The binder covers a largely helical surface of a transposase IS200-like domain-containing protein from Chitinophagaceae. Aromatic and aliphatic side chains lie there among polar and charged ones, with a short loop at one edge. All structures and binding outcomes described here are computed predictions, with no experimental measurement behind them.

Target sequence: MAIKLKQSDIYSTYFITFTCIEWISLFDITNGYDLVYSWFSVLKKENNADVIAFVIMPNHLHVIIHFPEQGFDLNTIIANGKRFMAYQIINRLEAAENEELLSHLESLVTLRERKKGQIHKIFKDSFDAKPIFSQKFLIQKINYVHYNPVTGKWMLAKNFIEYEHSSTSFYENRLVKHFRPMHYMDL

Starting design, a 67-residue minibinder: MDFSDKNSKEYAKLFAKQFAKVMKNGGDNKDDVDFLKFLARVFGDEQFEFFKKNTDQSDFLDKILKQ

Co-folded model of the target and the binder:
């Protein structure tokens, strides 16, 4: 019988996106950037995984994660990260008494999700974990991540190096703001 | 990891709530146990040991986190 290989048995590096439901700026509204950094720290503790590059936008997150060991359960890792951030975002909205937003987020829960015990919808359900096959594509994705705060409608900083919740300053100037990534050349 | 007093209180509430959920089902829901293990890692060793010293259910907690 042929053995089916999981993505985690073949690929070590993934480009991952968490998107807030309806693109609502939930990270900014709740000042929830520390929740993402807490998740990054668990990745190191639990999976010996390294964050290569990241950007935390007001309404979504991009991260590149390298897993040095095979056999990790990527779906569980992502699900736990989303569940942790979602619970804490909800707790902060409750503490701020933001009842209009809480009521709206409740209205977005599907019947299926409600039967599983979900009360509020925080993140889109999309599967935004894409393997990175080569160093060339890795560098392209790092650039994509770093330019996110200064492209499109975003003007979060004067230039892409200045944005606080990004690995850009580390790559450009070796300046660590909130979380030290692993440089891709040190893998 | 250095947490503020506010963040420590938030995490303690979430951890306690999840632990109560796991206790209610006797540790039979794998996804709930996996999430409790995740939260223990977020909590950090110092804060986790403080929680463990202040609960009546430390033996059950140890059993669940080892499985």
């Amino acid at each position: 019988m042929a053995i089916k290989l999981k993505q985690s048995d073949i690929y070590s590096t993934y480009f991952i996106t968490f998107t807030c439901i309806e693109w609502i700026s939930l990270f900014d509204i709740t000042n929830g950037y520390d929740l993402v950094y807490s998740w990054f720290s668990v990745l190191k503790k639990e999976n010996n995984a390294d964050v290569i590059a990241f950007v935390i936008m007001p309404n979504h997150l991009h991260v590149i994660i390298h897993f040095p060991e095979q056999g990790f359960d990527l779906n569980t890792i992502i699900a736990n990260g989303k569940r942790f951030m979602a619970y804490q975002i909800i707790n902060r909205l409750e503490a701020a008494e933001n009842e209009e937003l809480l009521s709206h987020l409740e209205s977005l829960v599907t019947l299926r999700e409600r039967k599983k015990g979900q009360i509020h919808k925080i993140f889109k359900d999309s599967f935004d974990a894409k393997p990175i096959f080569s160093q060339k594509f890795l560098i392209q994705k790092i650039n994509y991540v770093h330019y996110n705060p200064v492209t499109g409608k975003w003007m979060l900083a004067k230039n892409f190096i200045e944005y606080e919740h990004s690995s850009t300053s580390f790559y450009e100037n070796r300046l660590v703001k909130h979380f030290r990534p692993m440089h891709y050349m040190d893998l | 990891m250095d947490f503020s007093d506010k963040n420590s209180k938030e995490y303690a509430k979430l951890f306690a709530k999840q632990f109560a959920k796991v206790m209610k089902n006797g540790g039979d829901n794998k996804d709930d146990v996996d999430f409790l293990k995740f939260l223990a890692r977020v909590f950090g060793d110092e804060q986790f040991e403080f929680f463990k010293k202040n609960t009546d259910q430390s033996d059950f907690l140890d059993k669940i986190l080892k499985q």

## Variant 1: F3Y/L14R

F3Y adds a hydroxyl to Phe3 in the binder's N-terminal loop, and L14R puts a positive charge in helix 1. The starting design cannot be placed reliably on the target, so neither original residue has known contacts. The predicted effect on binding is unfavorable. The variant's placement is also uncertain, and the two substitutions cannot be judged separately.

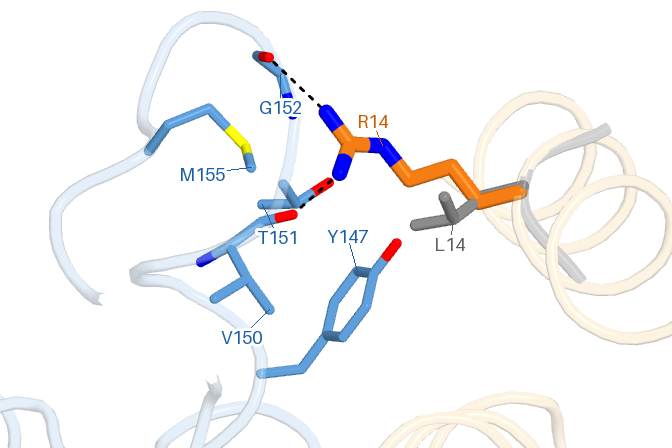
L14R near target Tyr147, Val150, Thr151, Gly152 and Met155, with the old binder laid onto the new pose; in the close-ups, old side chains are gray, new ones orange and target residues blue. These views use one predicted model apiece and draw its polar contacts as dashes; the text goes by what most predictions agree on, which may be fewer bonds.

## Variant 2: F35W

F35W enlarges binder Phe35, an aromatic residue in helix 2 with no assignable partners. The binder is now predicted to bind less readily than the starting design. The indole may be too bulky here, but the model is too uncertain to show this.

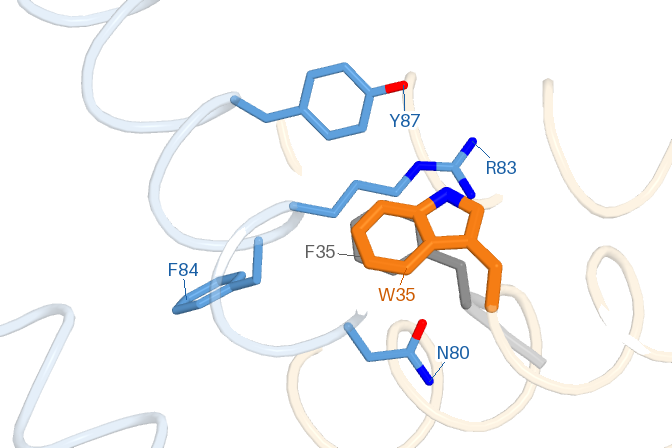
F35W with target Asn80, Arg83, Phe84 and Tyr87.

## Variant 3: N7E/E10Q

This pair moves a negative charge along binder helix 1, from position 10 to position 7, where the original contacts are likewise undefined. The computed outcome is a loss of binding. No dependable pose emerges to explain it.

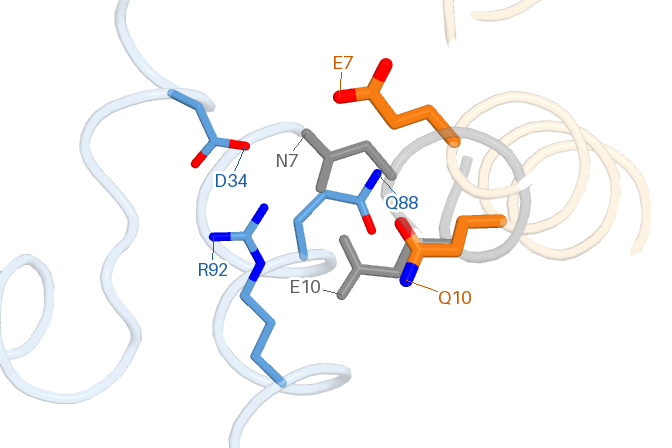
N7E/E10Q with target Asp34, Gln88 and Arg92.

## Variant 4: N7E/Q18E

Binder Asn7 and Gln18, helix 1 amides without established contacts, both become carboxylates. Relative to the starting design, the modelled association weakens, and the placement stays unresolved. Both variants containing N7E fare worse, but neither isolates it.

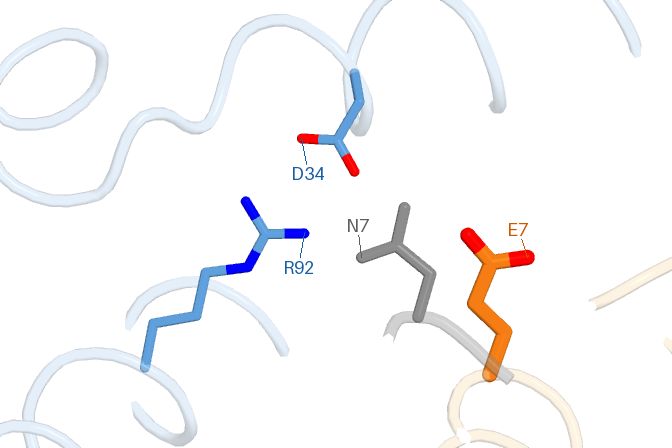
N7E with target Asp34 and Arg92.

## Variant 5: F35Y

F35Y adds a hydroxyl to binder Phe35, whose partners remain undefined. Predicted binding deteriorates, again without a trustworthy pose. Since tryptophan also fares worse, this position may prefer a plain hydrocarbon ring to a larger, more polar one.

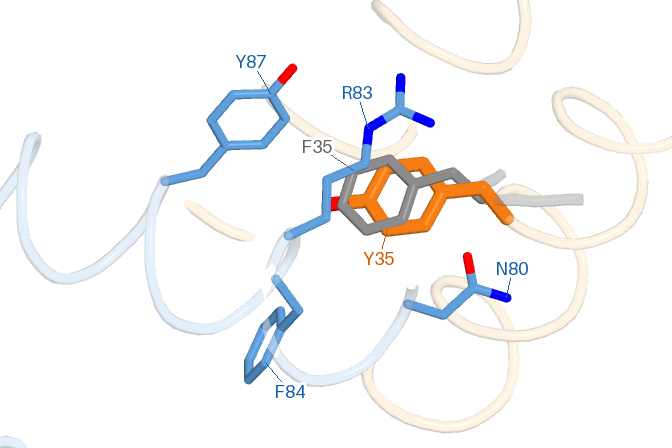
F35Y with target Asn80, Arg83, Phe84 and Tyr87.

## Variant 6: L39M

L39M replaces binder Leu39 in helix 2, also without assigned contacts, with a more flexible hydrophobic residue. The predicted effect on binding is essentially null. Met39 makes no persistent contact with the target, which may explain the tolerance. The starting design remains the best so far.

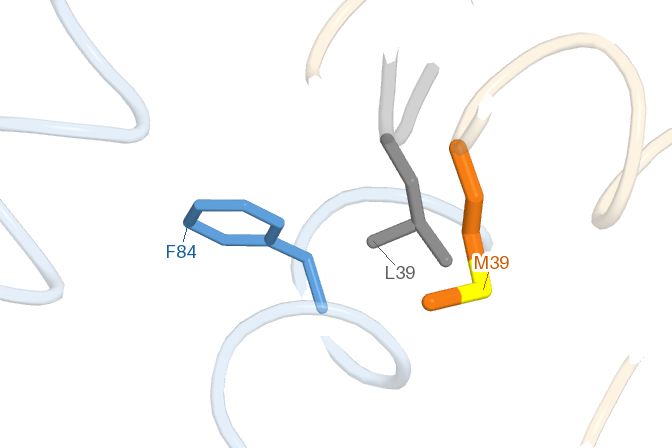
L39M with target Phe84.

## Variant 7: F15V

F15V exchanges the ring of binder Phe15, whose contacts are unknown, for a small branched side chain in helix 1. The binder is now predicted to bind far more readily, and this becomes the best design so far. Val15 has no lasting target contact at this stage, so direct interactions do not explain the gain. Removing bulk may let the binder's helices settle into a shape that fits the target.

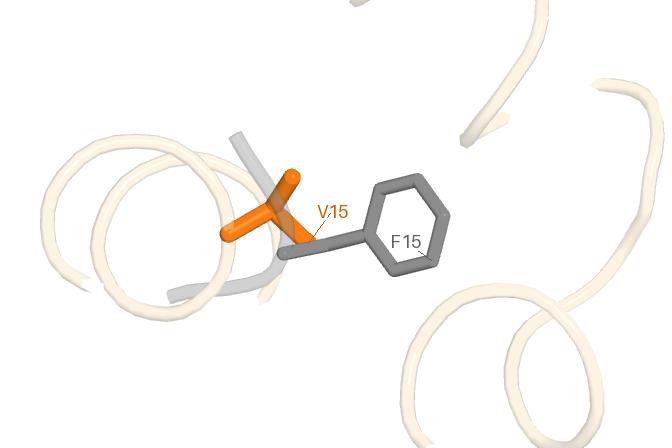
F15V, with no target residue close enough to be drawn.

## Variant 8: F3V

On the F15V background, F3V shrinks binder Phe3, a loop residue that does not consistently touch the target. The computed outcome is a large loss of binding. The binder can no longer be placed reliably. No lost contact accounts for this, although the ring may help organize the binder's N-terminus.

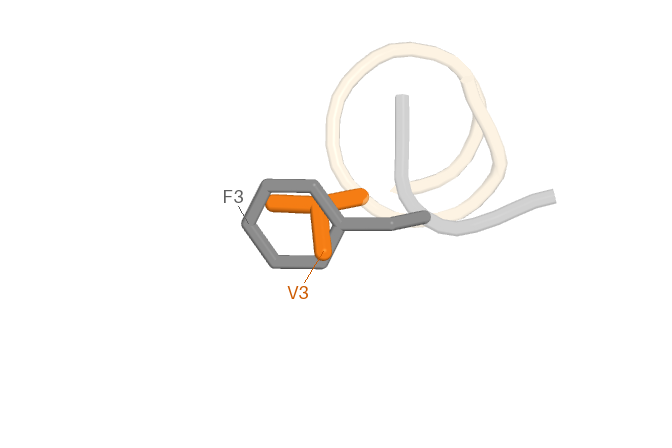
F3V, with no target residue near enough to appear.

## Variant 9: E10Y

E10Y replaces binder Glu10, which forms a salt bridge with target Arg92 but also lies near the like charge of target Asp34. Relative to the best design so far, the modelled association weakens greatly, and the pose becomes uncertain. Losing the bridge or accommodating a large ring probably costs more than relieving the repulsion gains.

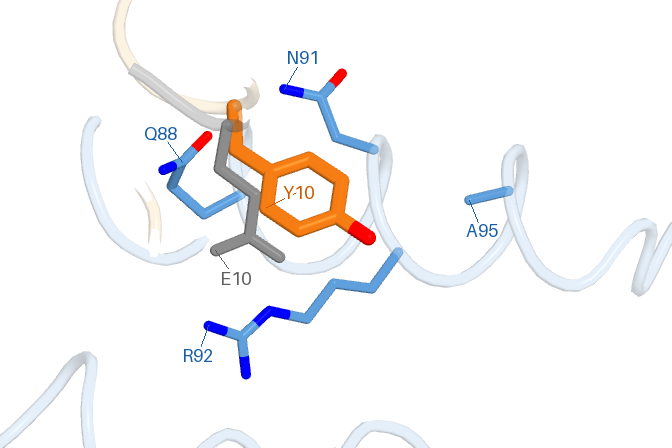
E10Y with target Gln88, Asn91, Arg92 and Ala95.

## Variant 10: F38W

F38W enlarges binder Phe38 in helix 2, which rests against target Val42, Asn80 and Phe84. Predicted binding improves, and the substitution is carried forward with F15V. Trp38 keeps the same partners, while binder Leu14 gains contact with target Phe84. The broader indole probably covers this largely nonpolar patch more completely.

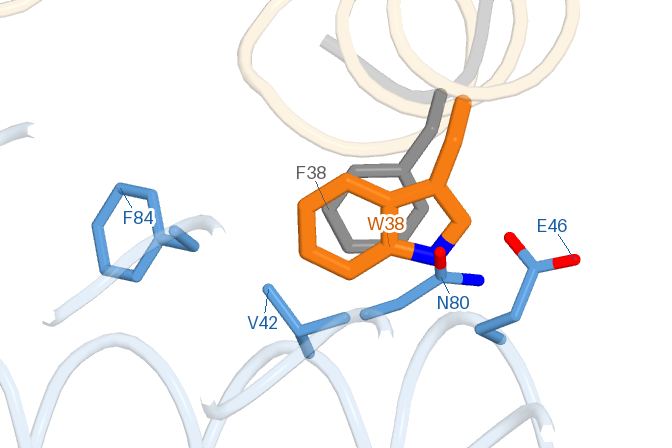
F38W with target Val42, Glu46, Asn80 and Phe84.

## Variant 11: W38S

W38S puts a small polar residue in place of binder Trp38, which covers target Val42, Asn80 and Phe84. The predicted effect is strongly unfavorable, and no reliable pose remains. The order of tryptophan, then phenylalanine, then serine suggests that burying a large nonpolar surface here anchors the binder.

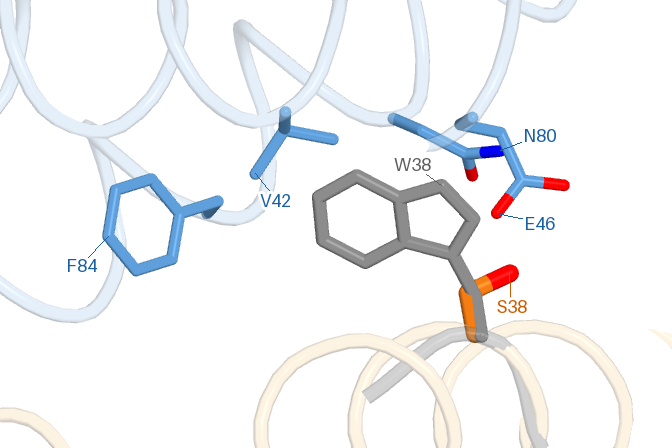
W38S with target Val42, Glu46, Asn80 and Phe84, the variant laid onto the earlier design's pose.

## Variant 12: L14N/Q18S

Both substitutions lie in binder helix 1, where Leu14 sits against target Phe84, Tyr87 and Gln88, and Gln18 only grazes Tyr87. The binder is now predicted to bind more readily, and both are retained.

Asn14 hydrogen-bonds to target Gln88 and lies against Asn91, with which it shares a backbone hydrogen bond. Ser18 contacts target Tyr87 and hydrogen-bonds to Asn91. The pose also shifts. Binder Met1 gains a backbone hydrogen bond to target Ser41, binder Phe3 reaches target Val42, and binder Tyr11 hydrogen-bonds to target Asp34. In exchange, binder Glu10, Lys13 and Lys21 lose their salt bridge, packing contact and hydrogen bond with target Arg92, Asn91 and Tyr87, respectively. Short polar side chains appear to suit the target's amides, though the gain cannot be assigned to either substitution alone.

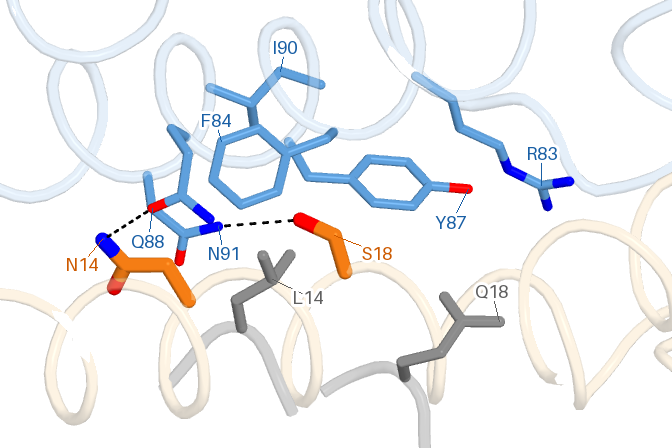
L14N/Q18S with target Arg83, Phe84, Tyr87, Gln88, Ile90 and Asn91.

## Variant 13: D28P

D28P changes binder Asp28, which lies in the loop between helices 1 and 2 and has no stable target contact. The computed outcome is a gain in binding, making this the best design so far. Pro28 also stays clear of the target, and binder Asp31 loses a backbone hydrogen bond to target Arg83. The contacts therefore do not explain the gain; proline may help by stiffening the loop.

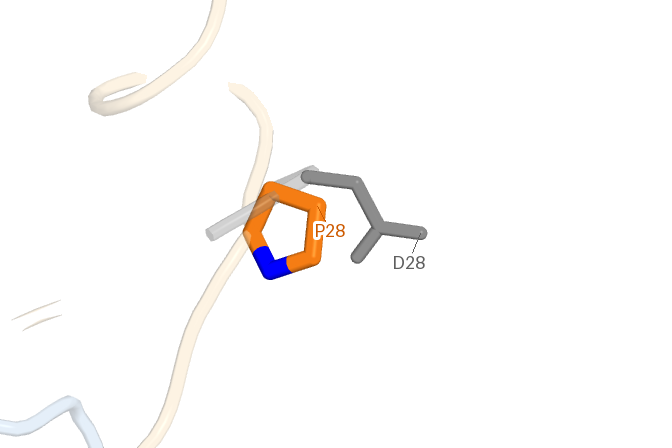
D28P, with no target residue within drawing range.

## Variant 14: S18A

S18A removes the hydroxyl of binder Ser18, which touches target Tyr87 and hydrogen-bonds to Asn91. Relative to the best design so far, the modelled association weakens sharply. Ala18 still touches Tyr87, but the hydrogen bond is gone. Binder Asn14 also loses its backbone hydrogen bond to target Asn91, and binder Met1 and Tyr11 lose packing against target Asp34 and Ser38, respectively. A new contact between binder Leu39 and target Phe84 does not compensate. The hydroxyl probably helps hold all of helix 1 in register.

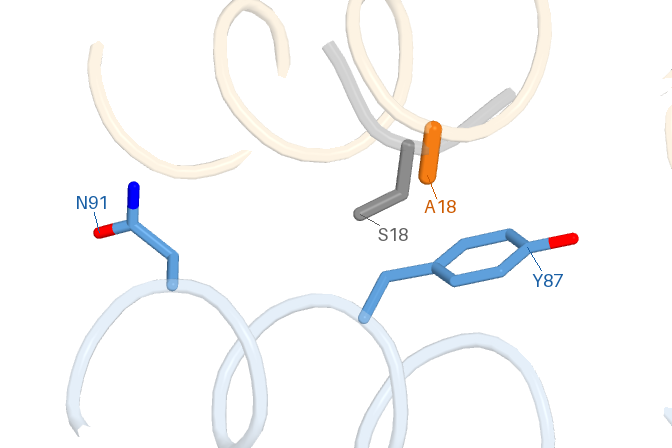
S18A with target Tyr87 and Asn91.

## Variant 15: Y11I

Y11I replaces binder Tyr11 in helix 1. The tyrosine hydrogen-bonds to target Asp34 and Ser38, nestles against Leu35, Ser38, Phe84 and Gln88, and shares a backbone hydrogen bond with Gln88. Predicted binding deteriorates. Ile11 retains only the packing against Phe84 and Gln88. Binder Met1, Phe3 and Asn14 lose interactions with target Asp34, Ser38 and Gln88, respectively, while binder Leu39 gains contact with target Phe84. Isoleucine seems to lack both the reach and the hydroxyl needed to span this site.

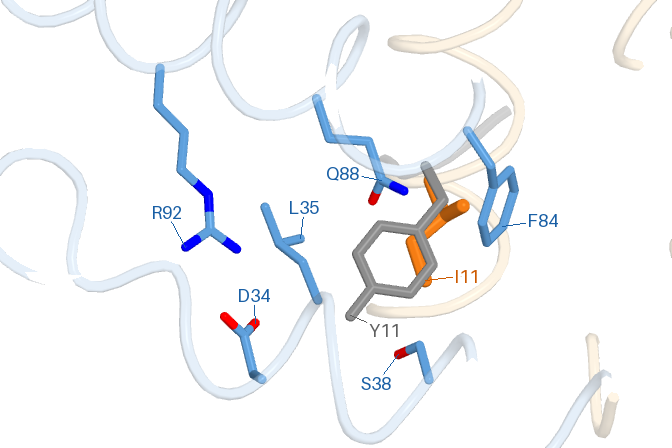
Y11I with target Asp34, Leu35, Ser38, Phe84, Gln88 and Arg92.

## Best design and target preferences

The best design overall is variant 13, carrying L14N/F15V/Q18S/D28P/F38W. It is predicted to bind far better than the starting design, and its interface is modelled with confidence.

Final sequence: MDFSDKNSKEYAKNVAKSFAKVMKNGGPNKDDVDFLKWLARVFGDEQFEFFKKNTDQSDFLDKILKQ

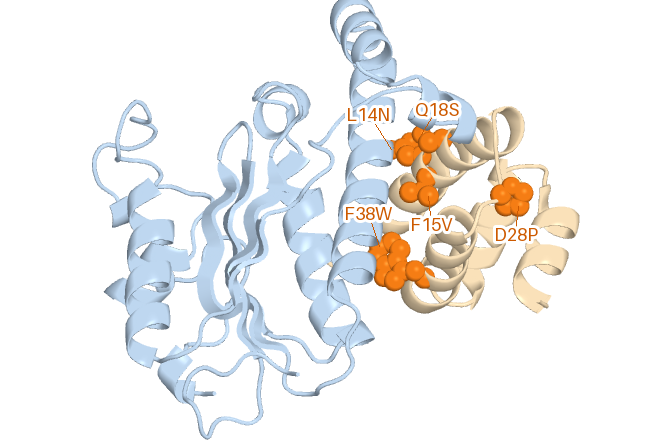
The final complex, with the target pale blue, the binder pale orange and side chains that differ from the start as orange spheres.

The predictions favor a hydrophobic center over target Val42, Phe84 and Tyr87. The binder supplies it with a large aromatic at position 38, best as tryptophan, phenylalanines at 3, 19 and 35, and a small valine at 15, which in the final pose touches target Phe84 and Tyr87.

Around this center, the models favor well-placed hydrogen bonds: binder Tyr11 to target Asp34 and Ser38, and binder Asn14 and Ser18 to target Gln88 and Asn91. Proline is preferred at binder loop position 28. At the rim, binder Lys21, Asp32 and Arg41 form salt bridges with target Glu94, Arg83 and Glu46, respectively, although no variant tests them.

The predictions argue against shrinking binder positions 3 or 38, losing the hydroxyl-bearing residues at 11 or 18, and placing tyrosine at 10 or phenylalanine at 15. Larger rings at binder position 35 are also disfavored, though that evidence comes only from designs with uncertain poses.